# Mutating a nanobody against a phosphomevalonate dehydratase small subunit-like protein

Target sequence: MTEGSRWSARALVRGLAEGPAMVSGTALSFLGDLDIRTGRVVGASSDLAGRVVAGRVLVLPETRGSAGAWRFLYQLKVHGTHPAALVLRTLPDPSVVQGAILSEVPVVMPSDAGFWDAIRDGEILRVDGDAACVAQNSNG

Starting nanobody sequence: QVQLQESGGGLVQAGGSLRLSCAASGSLSAYPIVGWYRQAPGKQREFVAISLELATDYAGSVKGRFTISRDNAKNTVYLQMNSLEPEDTAVYYCNVFRRSLLYWGQGTQVTVSA

Backbone model:
Amino acid sequence: MTEGSRWSARALVRGLAEGPAMVSGTALSFLGDLDIRTGRVVGASSDLAGRVVAGRVLVLPETRGSAGAWRFLYQLKVHGTHPAALVLRTLPDPSVVQGAILSEVPVVMPSDAGFWDAIRDGEILRVDGDAACVAQNSNG
Amino acid sequence: QVQLQESGGGLVQAGGSLRLSCAASGSLSAYPIVGWYRQAPGKQREFVAISLELATDYAGSVKGRFTISRDNAKNTVYLQMNSLEPEDTAVYYCNVFRRSLLYWGQGTQVTVSA
Repeated sequence: MTEGSRWSARALVRGLAEGPAMVSGTALSFLGDLDIRTGRVVGASSDLAGRVVAGRVLVLPETRGSAGAWRFLYQLKVHGTHPAALVLRTLPDPSVVQGAILSEVPVVMPSDAGFWDAIRDGEILRVDGDAACVAQNSNG
Repeated sequence: QVQLQESGGGLVQAGGSLRLSCAASGSLSAYPIVGWYRQAPGKQREFVAISLELATDYAGSVKGRFTISRDNAKNTVYLQMNSLEPEDTAVYYCNVFRRSLLYWGQGTQVTVSA
């Protein structure tokens, strides 16, 4: 069993989640970039285009949001296609936070600058919004 | 609480194929999201494939070569691995995803020789 790194984070939405990291250098819009029924990224400007967010820990520089973003995140939850957690570099729109609360999706912002250089796509992350941290974890 | 048991691993030459199976105790239909992960020596466990009702997705390094499938009647998840490369050498784990957490099998070793 391999023990990985752990990073302190500001917790915006509490909860515990674990899943494979899906790492992006582009913004993601819950309003326009996702197919609700499949969780597939359909937004052409996203570097995640064609990938499925269901059960993933989304690692994003930012989300693009509007007052309606909470509805779409909640619809992902209803279809079971929602991400496991959000790990964000910048503060999201309040509507994204509202949607994450309703959907039981933890949201954290790593406060350790080294996190962004260390994280690799596909690695398992454990997001702990109660302990305010993110850890690499190869076994749950 | 589901229990998972992988099988079908082994030694295979590069370019070859293997099919991994993952038998679930209880009804697999209760777990709409299933997946495969792998862990090479000295590395972190990493994503390989995921299957949900209307979609599948794969790690970029295996896309086009690996296929995840499931048979709910047999309570089994499969990973068909074609065009195997030495870099695919790892212990392969199946998993189910529930309530934002991953639940794992015991793993099966796949070794791909040059």

The target was a phosphomevalonate dehydratase small subunit-like domain-containing protein from Alphaproteobacteria, possibly a single domain of it. In the starting model, the nanobody's CDR3 lay along the target strand at A17–G19, its framework covered target P20, G122 and I124, and its CDR2 met the target loops bearing R37–R40 and R51–R56. Both chains are numbered sequentially, without an antibody scheme.

All structures and effects on binding described here were computed, not measured. Each mutant was made from, and compared with, the baseline, meaning the best design up to that point.

## The CDR2 and CDR3 contacts

The first mutant combined T56V and L101V. Binder T56 had hydrogen-bonded through its backbone to target R40, and L101 had rested on target A17 and E18. Following these mutations, predicted binding was sharply reduced. No reliable complex emerged, and the loss could not be assigned to either mutation.

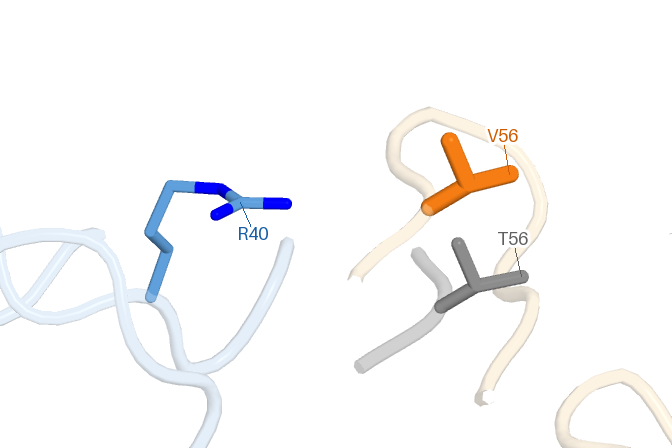
T56V beside target R40, with the old side chain gray, the new one orange and target residues blue. Throughout, dashed lines are the polar contacts of just the one model drawn; a bond that most other predictions lack is treated as absent in the text.

L52M replaced a CDR2 leucine that lay against target A54. This variant was predicted to be far less able to bind. It had no dependable placement on the target, perhaps because a flexible, unbranched methionine fitted the spot less snugly.

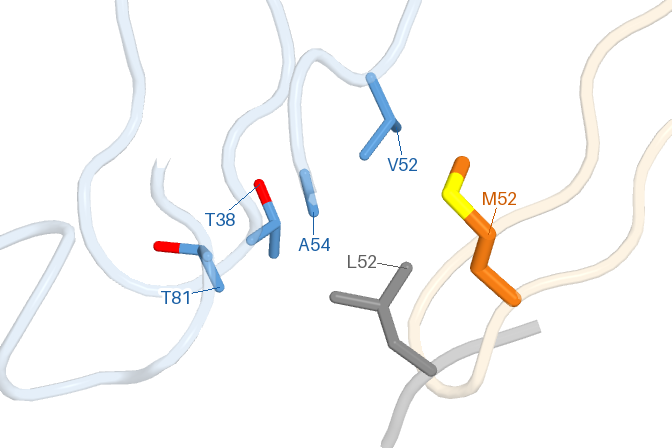
L52M with target T38, V52, A54 and T81.

L101W enlarged the side chain lying over target A17 and E18. If this mutation were made, the model indicated, binding would be much worse. The binding geometry became uncertain, suggesting that a rigid indole was hard to accommodate along the strand.

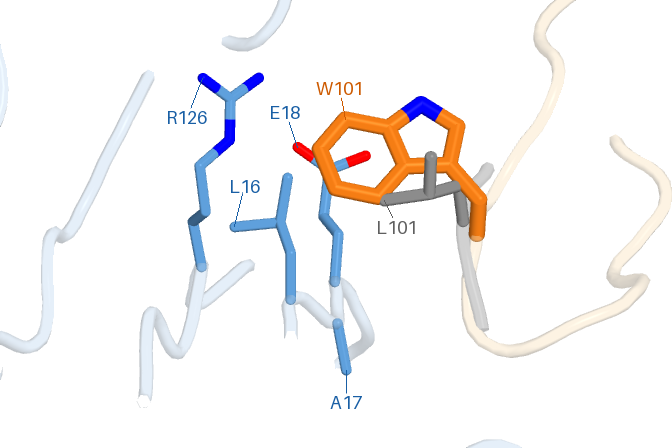
L101W with target L16, A17, E18 and R126.

L102I altered the neighbouring leucine, which contacted target E18, G19 and I124. With isoleucine, predicted binding weakened, and the complex could not be modelled with confidence. Since the two residues are isomers, the position of the branch probably mattered.

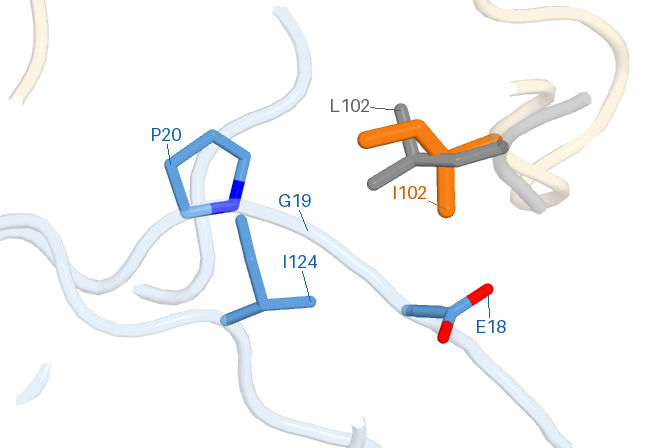
L102I with target E18, G19, P20 and I124.

L52V and T56Y together changed the residues touching target A54 and R40, respectively. One would expect this mutant to bind far more weakly than the baseline. No convincing arrangement was found. Position 52 had already proved sensitive, but either mutation could have been responsible.

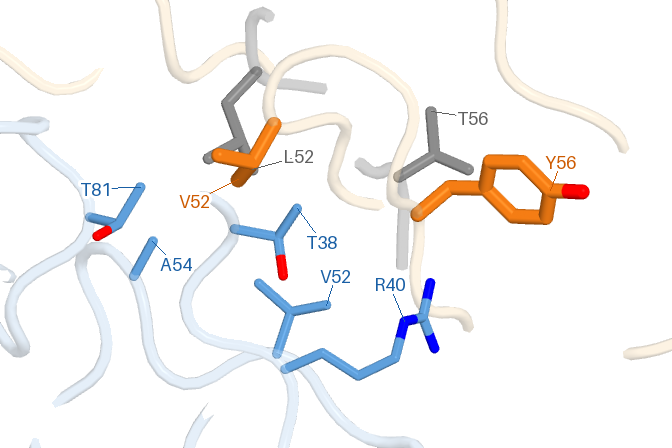
L52V and T56Y with target T38, R40, V52, A54 and T81.

I50V was paired with L101M. Binder I50 had only grazed target A54, while L101 lay on target A17 and E18. Following these mutations, predicted binding was enhanced, and both entered the baseline. V50 brushed target R56, and M101 extended its contacts to target L16. That extra reach may have helped, although the smaller residue at 50 could equally have supplied the gain.

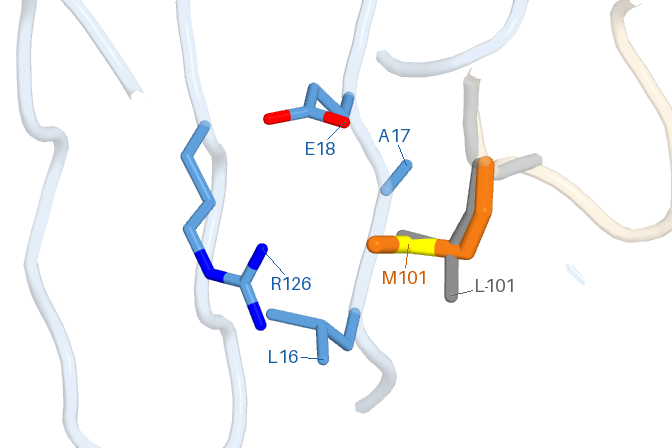
L101M with target L16, A17, E18 and R126.

## CDR3 and the surface around target E18

L102F put an aromatic ring in place of the leucine against target E18, G19 and I124. The variant was predicted to be much less able to bind, and it did not dock reliably. As with isoleucine, hydrophobicity without leucine's shape appeared insufficient.

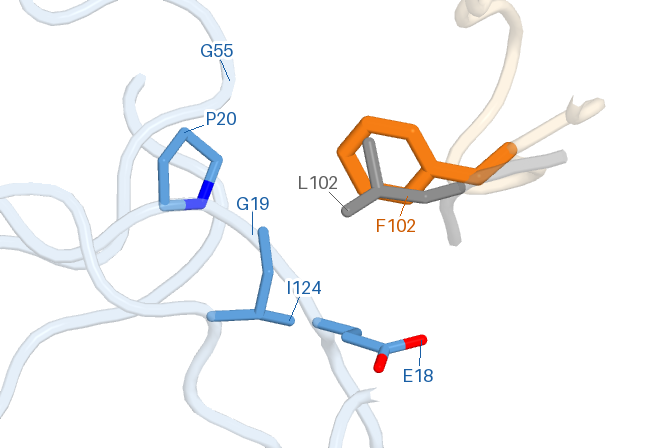
L102F with target E18, G19, P20, G55 and I124.

S100G removed a side chain that touched target A17, at a residue whose backbone hydrogen-bonded to that of target E18. If glycine were introduced, binding would be worse, according to the model. The backbone bond survived but the A17 contact disappeared, and glycine may also have loosened the loop.

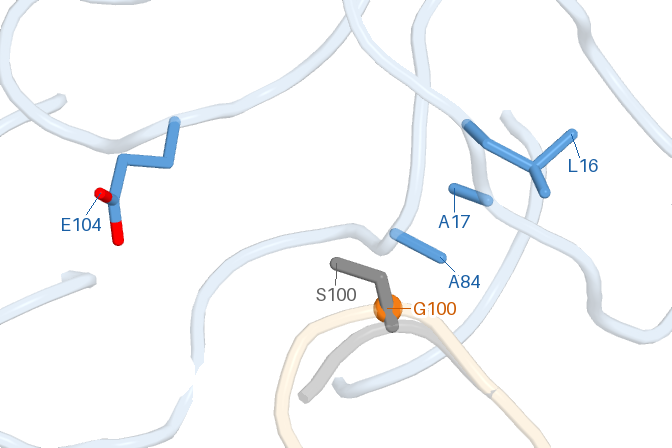
S100G with target L16, A17, A84 and E104.

F97W enlarged the CDR3 ring that sat on target G55 and A84. With tryptophan, predicted binding improved, and the mutation was carried forward. W97 kept both contacts, reached target H82 and hydrogen-bonded to the backbone of target E18, plausibly supplying a donor that phenylalanine lacked. Elsewhere, binder A55 met target V52, and binder D57 formed a salt bridge with target R51.

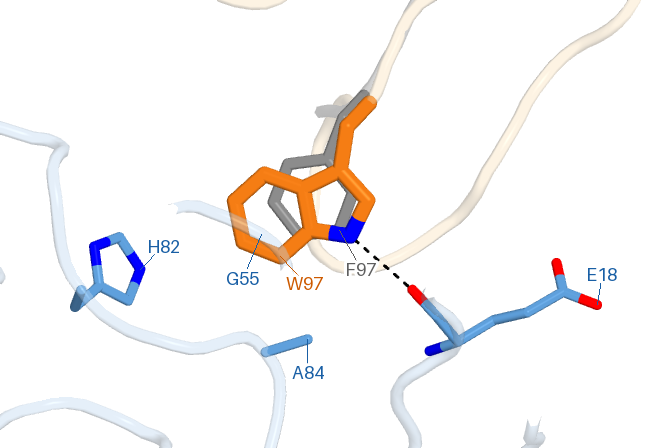
F97W with target E18, G55, H82 and A84.

L102K introduced a charge where leucine now lay against target E18 and bonded to it through the backbone. One would expect this variant to bind much more weakly than the baseline. No trustworthy complex was obtained, so the nearby glutamate apparently could not compensate for the loss of leucine's fit.

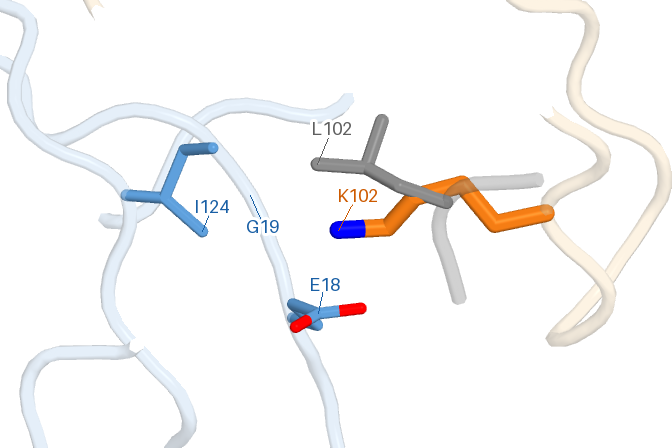
L102K laid onto the earlier design's pose, with target E18, G19 and I124.

V50L was combined with S100T. Binder V50 had lightly touched target R56, and S100 had contacted target A17 and the E18 backbone. Following these mutations, predicted binding was reduced. Yet L50 skimmed target V52, A54 and R56, while T100 kept serine's contacts and added a hydrogen bond to the target L16 backbone. The contacts did not explain the decline, and neither mutation was tested alone.

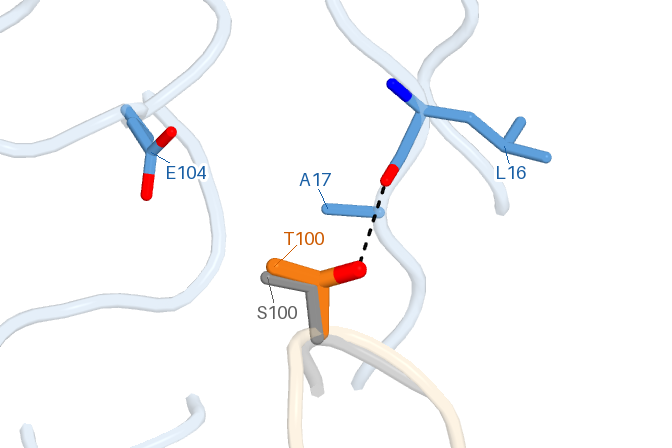
S100T with target L16, A17 and E104.

L102Q offered a neutral, polar replacement for the leucine on target E18. This variant was predicted to be far less able to bind, and its placement was unresolved. Taken with isoleucine, phenylalanine and lysine, it suggested that the position needed both the shape and the nonpolar surface of leucine.

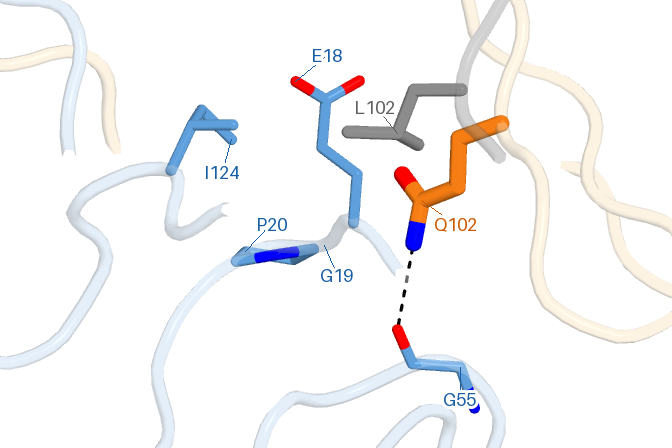
L102Q with target E18, G19, P20, G55 and I124.

## The target's A54–R56 loop and its surroundings

V50T exchanged a methyl for a hydroxyl on the residue grazing target R56. If this mutation were made, modelled binding would be much worse. T50 still brushed R56, but the framework lost the Q44 hydrogen bond to target Q136 and the contacts of R45 with target I124 and F47 with target P20. Position 50 may therefore have acted indirectly, as a nonpolar support for the binding face.

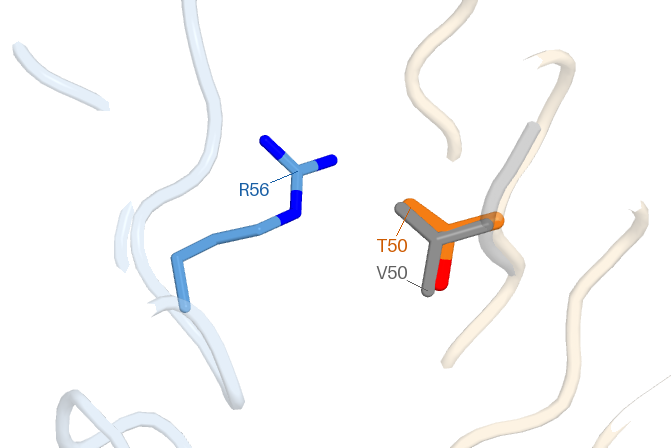
V50T beside target R56.

W97R replaced the tryptophan that bonded to the target E18 backbone and lay on target G55, H82 and A84. With arginine, predicted binding improved, and this became the baseline. R97 hydrogen-bonded to the backbones of both E18 and G55, still resting on the latter, and binder S100 gained a bond to the target L16 backbone. The H82 and A84 contacts were lost, as were those of binder Q44 with target Q136 and S138 and of binder A55 with target V52. The progression from phenylalanine through tryptophan to arginine suggested that donating hydrogen bonds mattered more here than aromatic surface.

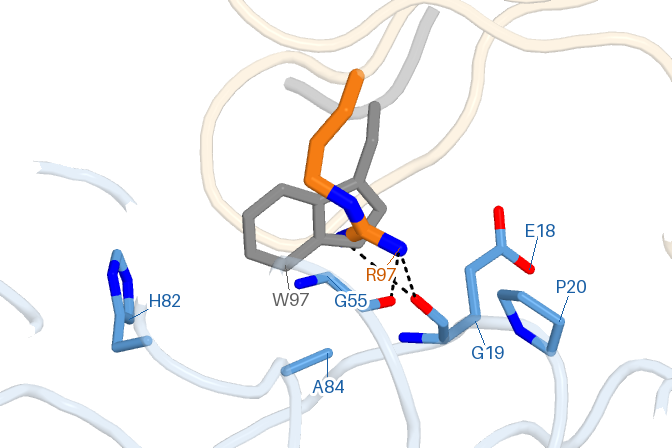
W97R with target E18, G19, P20, G55, H82 and A84.

P32N was introduced with the reversion M101L. Binder P32, in CDR1, had made no consistent target contact, whereas M101 touched target L16 and E18. One would expect this mutant to bind more tightly than the baseline, and both mutations were retained. N32 hydrogen-bonded to the backbone of target G80, while L101 touched only E18. The new bond was a plausible contributor, though its effect was not separated from that of the reversion.

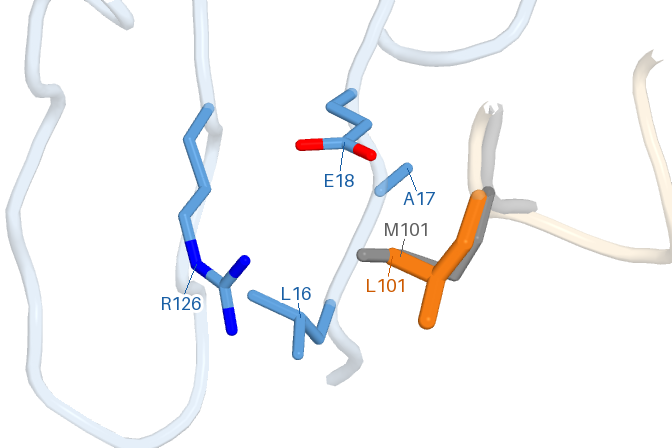
M101L with target L16, A17, E18 and R126.

## CDR2 and the arginine-bearing loops

D57N neutralised an aspartate that lay against target R51 and V52 and hydrogen-bonded to the V52 backbone. Following this mutation, predicted binding was greatly reduced, leaving no well-defined complex. Asparagine is similar in size, so the lost charge was the likely cause. Although this baseline showed no salt bridge there, earlier models had paired D57 with target R56 or R51.

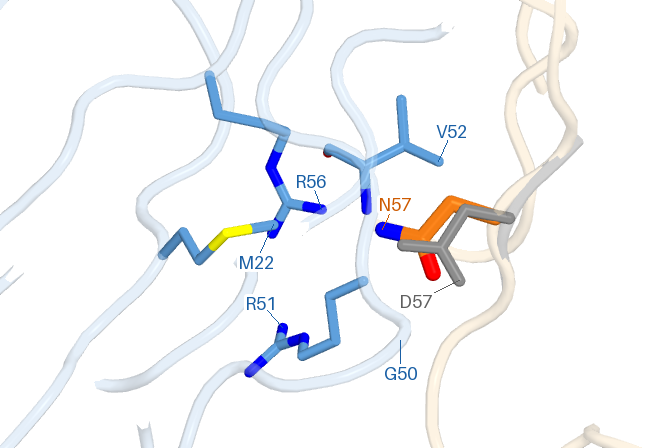
D57N laid onto the earlier design's pose, with target M22, G50, R51, V52 and R56.

D57N was also combined with L101F, changing both the aspartate at target R51 and V52 and the leucine on target E18. This variant was predicted to be far less able to bind, again without a credible docking. Because D57N alone had caused a large loss, little could be learned about phenylalanine.

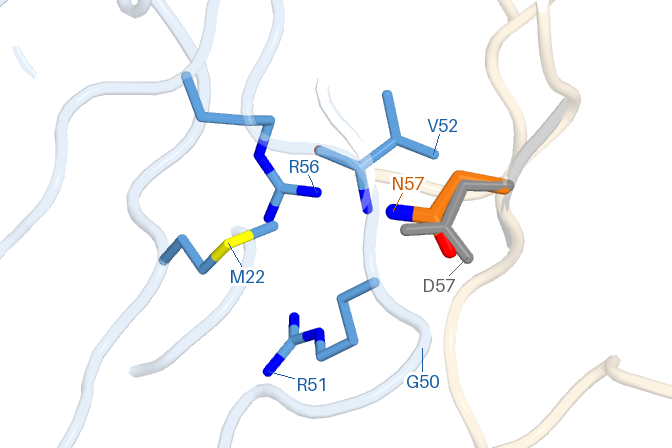
D57N, from the double mutant, laid onto the earlier design's pose with target M22, G50, R51, V52 and R56.

L54S shortened the CDR2 leucine resting on target R37. If this mutation were made, the nanobody would bind about equally well by prediction, so the baseline stood. S54 hydrogen-bonded to the R37 backbone and touched target T38, while binder A55 regained target V52 and binder L101 reached target L16. These contacts may have offset the lost nonpolar surface.

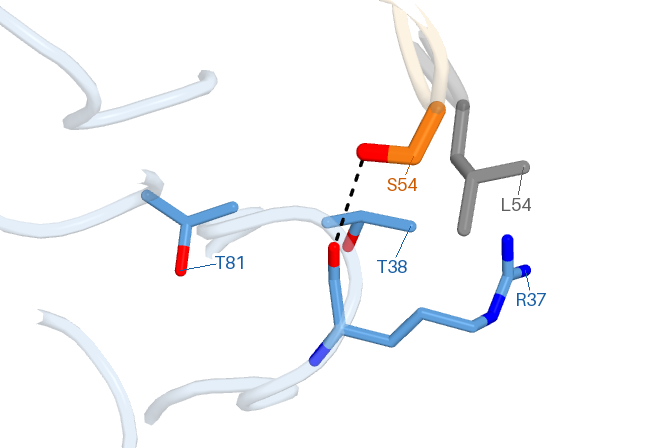
L54S with target R37, T38 and T81.

## The resulting interface

The best design carried P32N, I50V and F97R, with leucine restored at 101. Its complex was modelled confidently, and it was predicted to bind far better than the starting nanobody.

Final nanobody sequence: QVQLQESGGGLVQAGGSLRLSCAASGSLSAYNIVGWYRQAPGKQREFVAVSLELATDYAGSVKGRFTISRDNAKNTVYLQMNSLEPEDTAVYYCNVRRRSLLYWGQGTQVTVSA

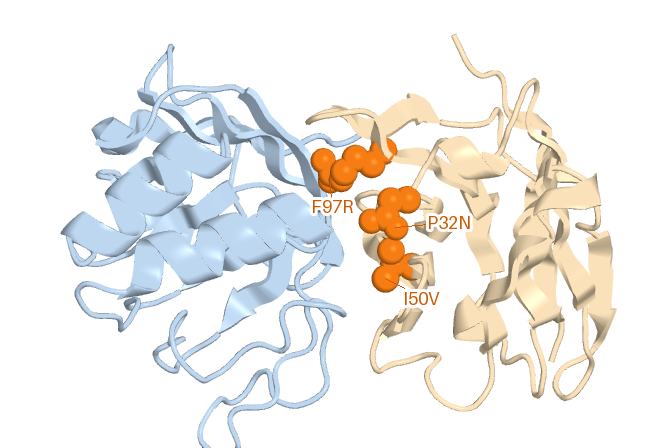
The whole final complex, with the target pale blue, the binder pale orange and side chains differing from the start as orange spheres.

The predictions favored a binder that hydrogen-bonded to the target's backbone: arginine at 97 for target E18 and G55, serine at 100 for L16 and E18, and, less certainly, asparagine at 32 for G80. They also favored leucine at 102 against target E18, leucine at 52 against A54, aspartate at 57 near R51 and R56, and a small nonpolar valine at 50. Leucine or methionine suited 101, and 54 accepted leucine or serine. Framework residues Y37, R45, F47 and W104, never mutated, covered target P20, G122 and I124.

The predictions argued against neutralising 57, a hydroxyl at 50, glycine at 100, tryptophan at 101, methionine at 52 and every tested substitute for leucine at 102. Position 56 was changed only in double mutants, both unfavorable, so the models gave no reason to abandon its threonine.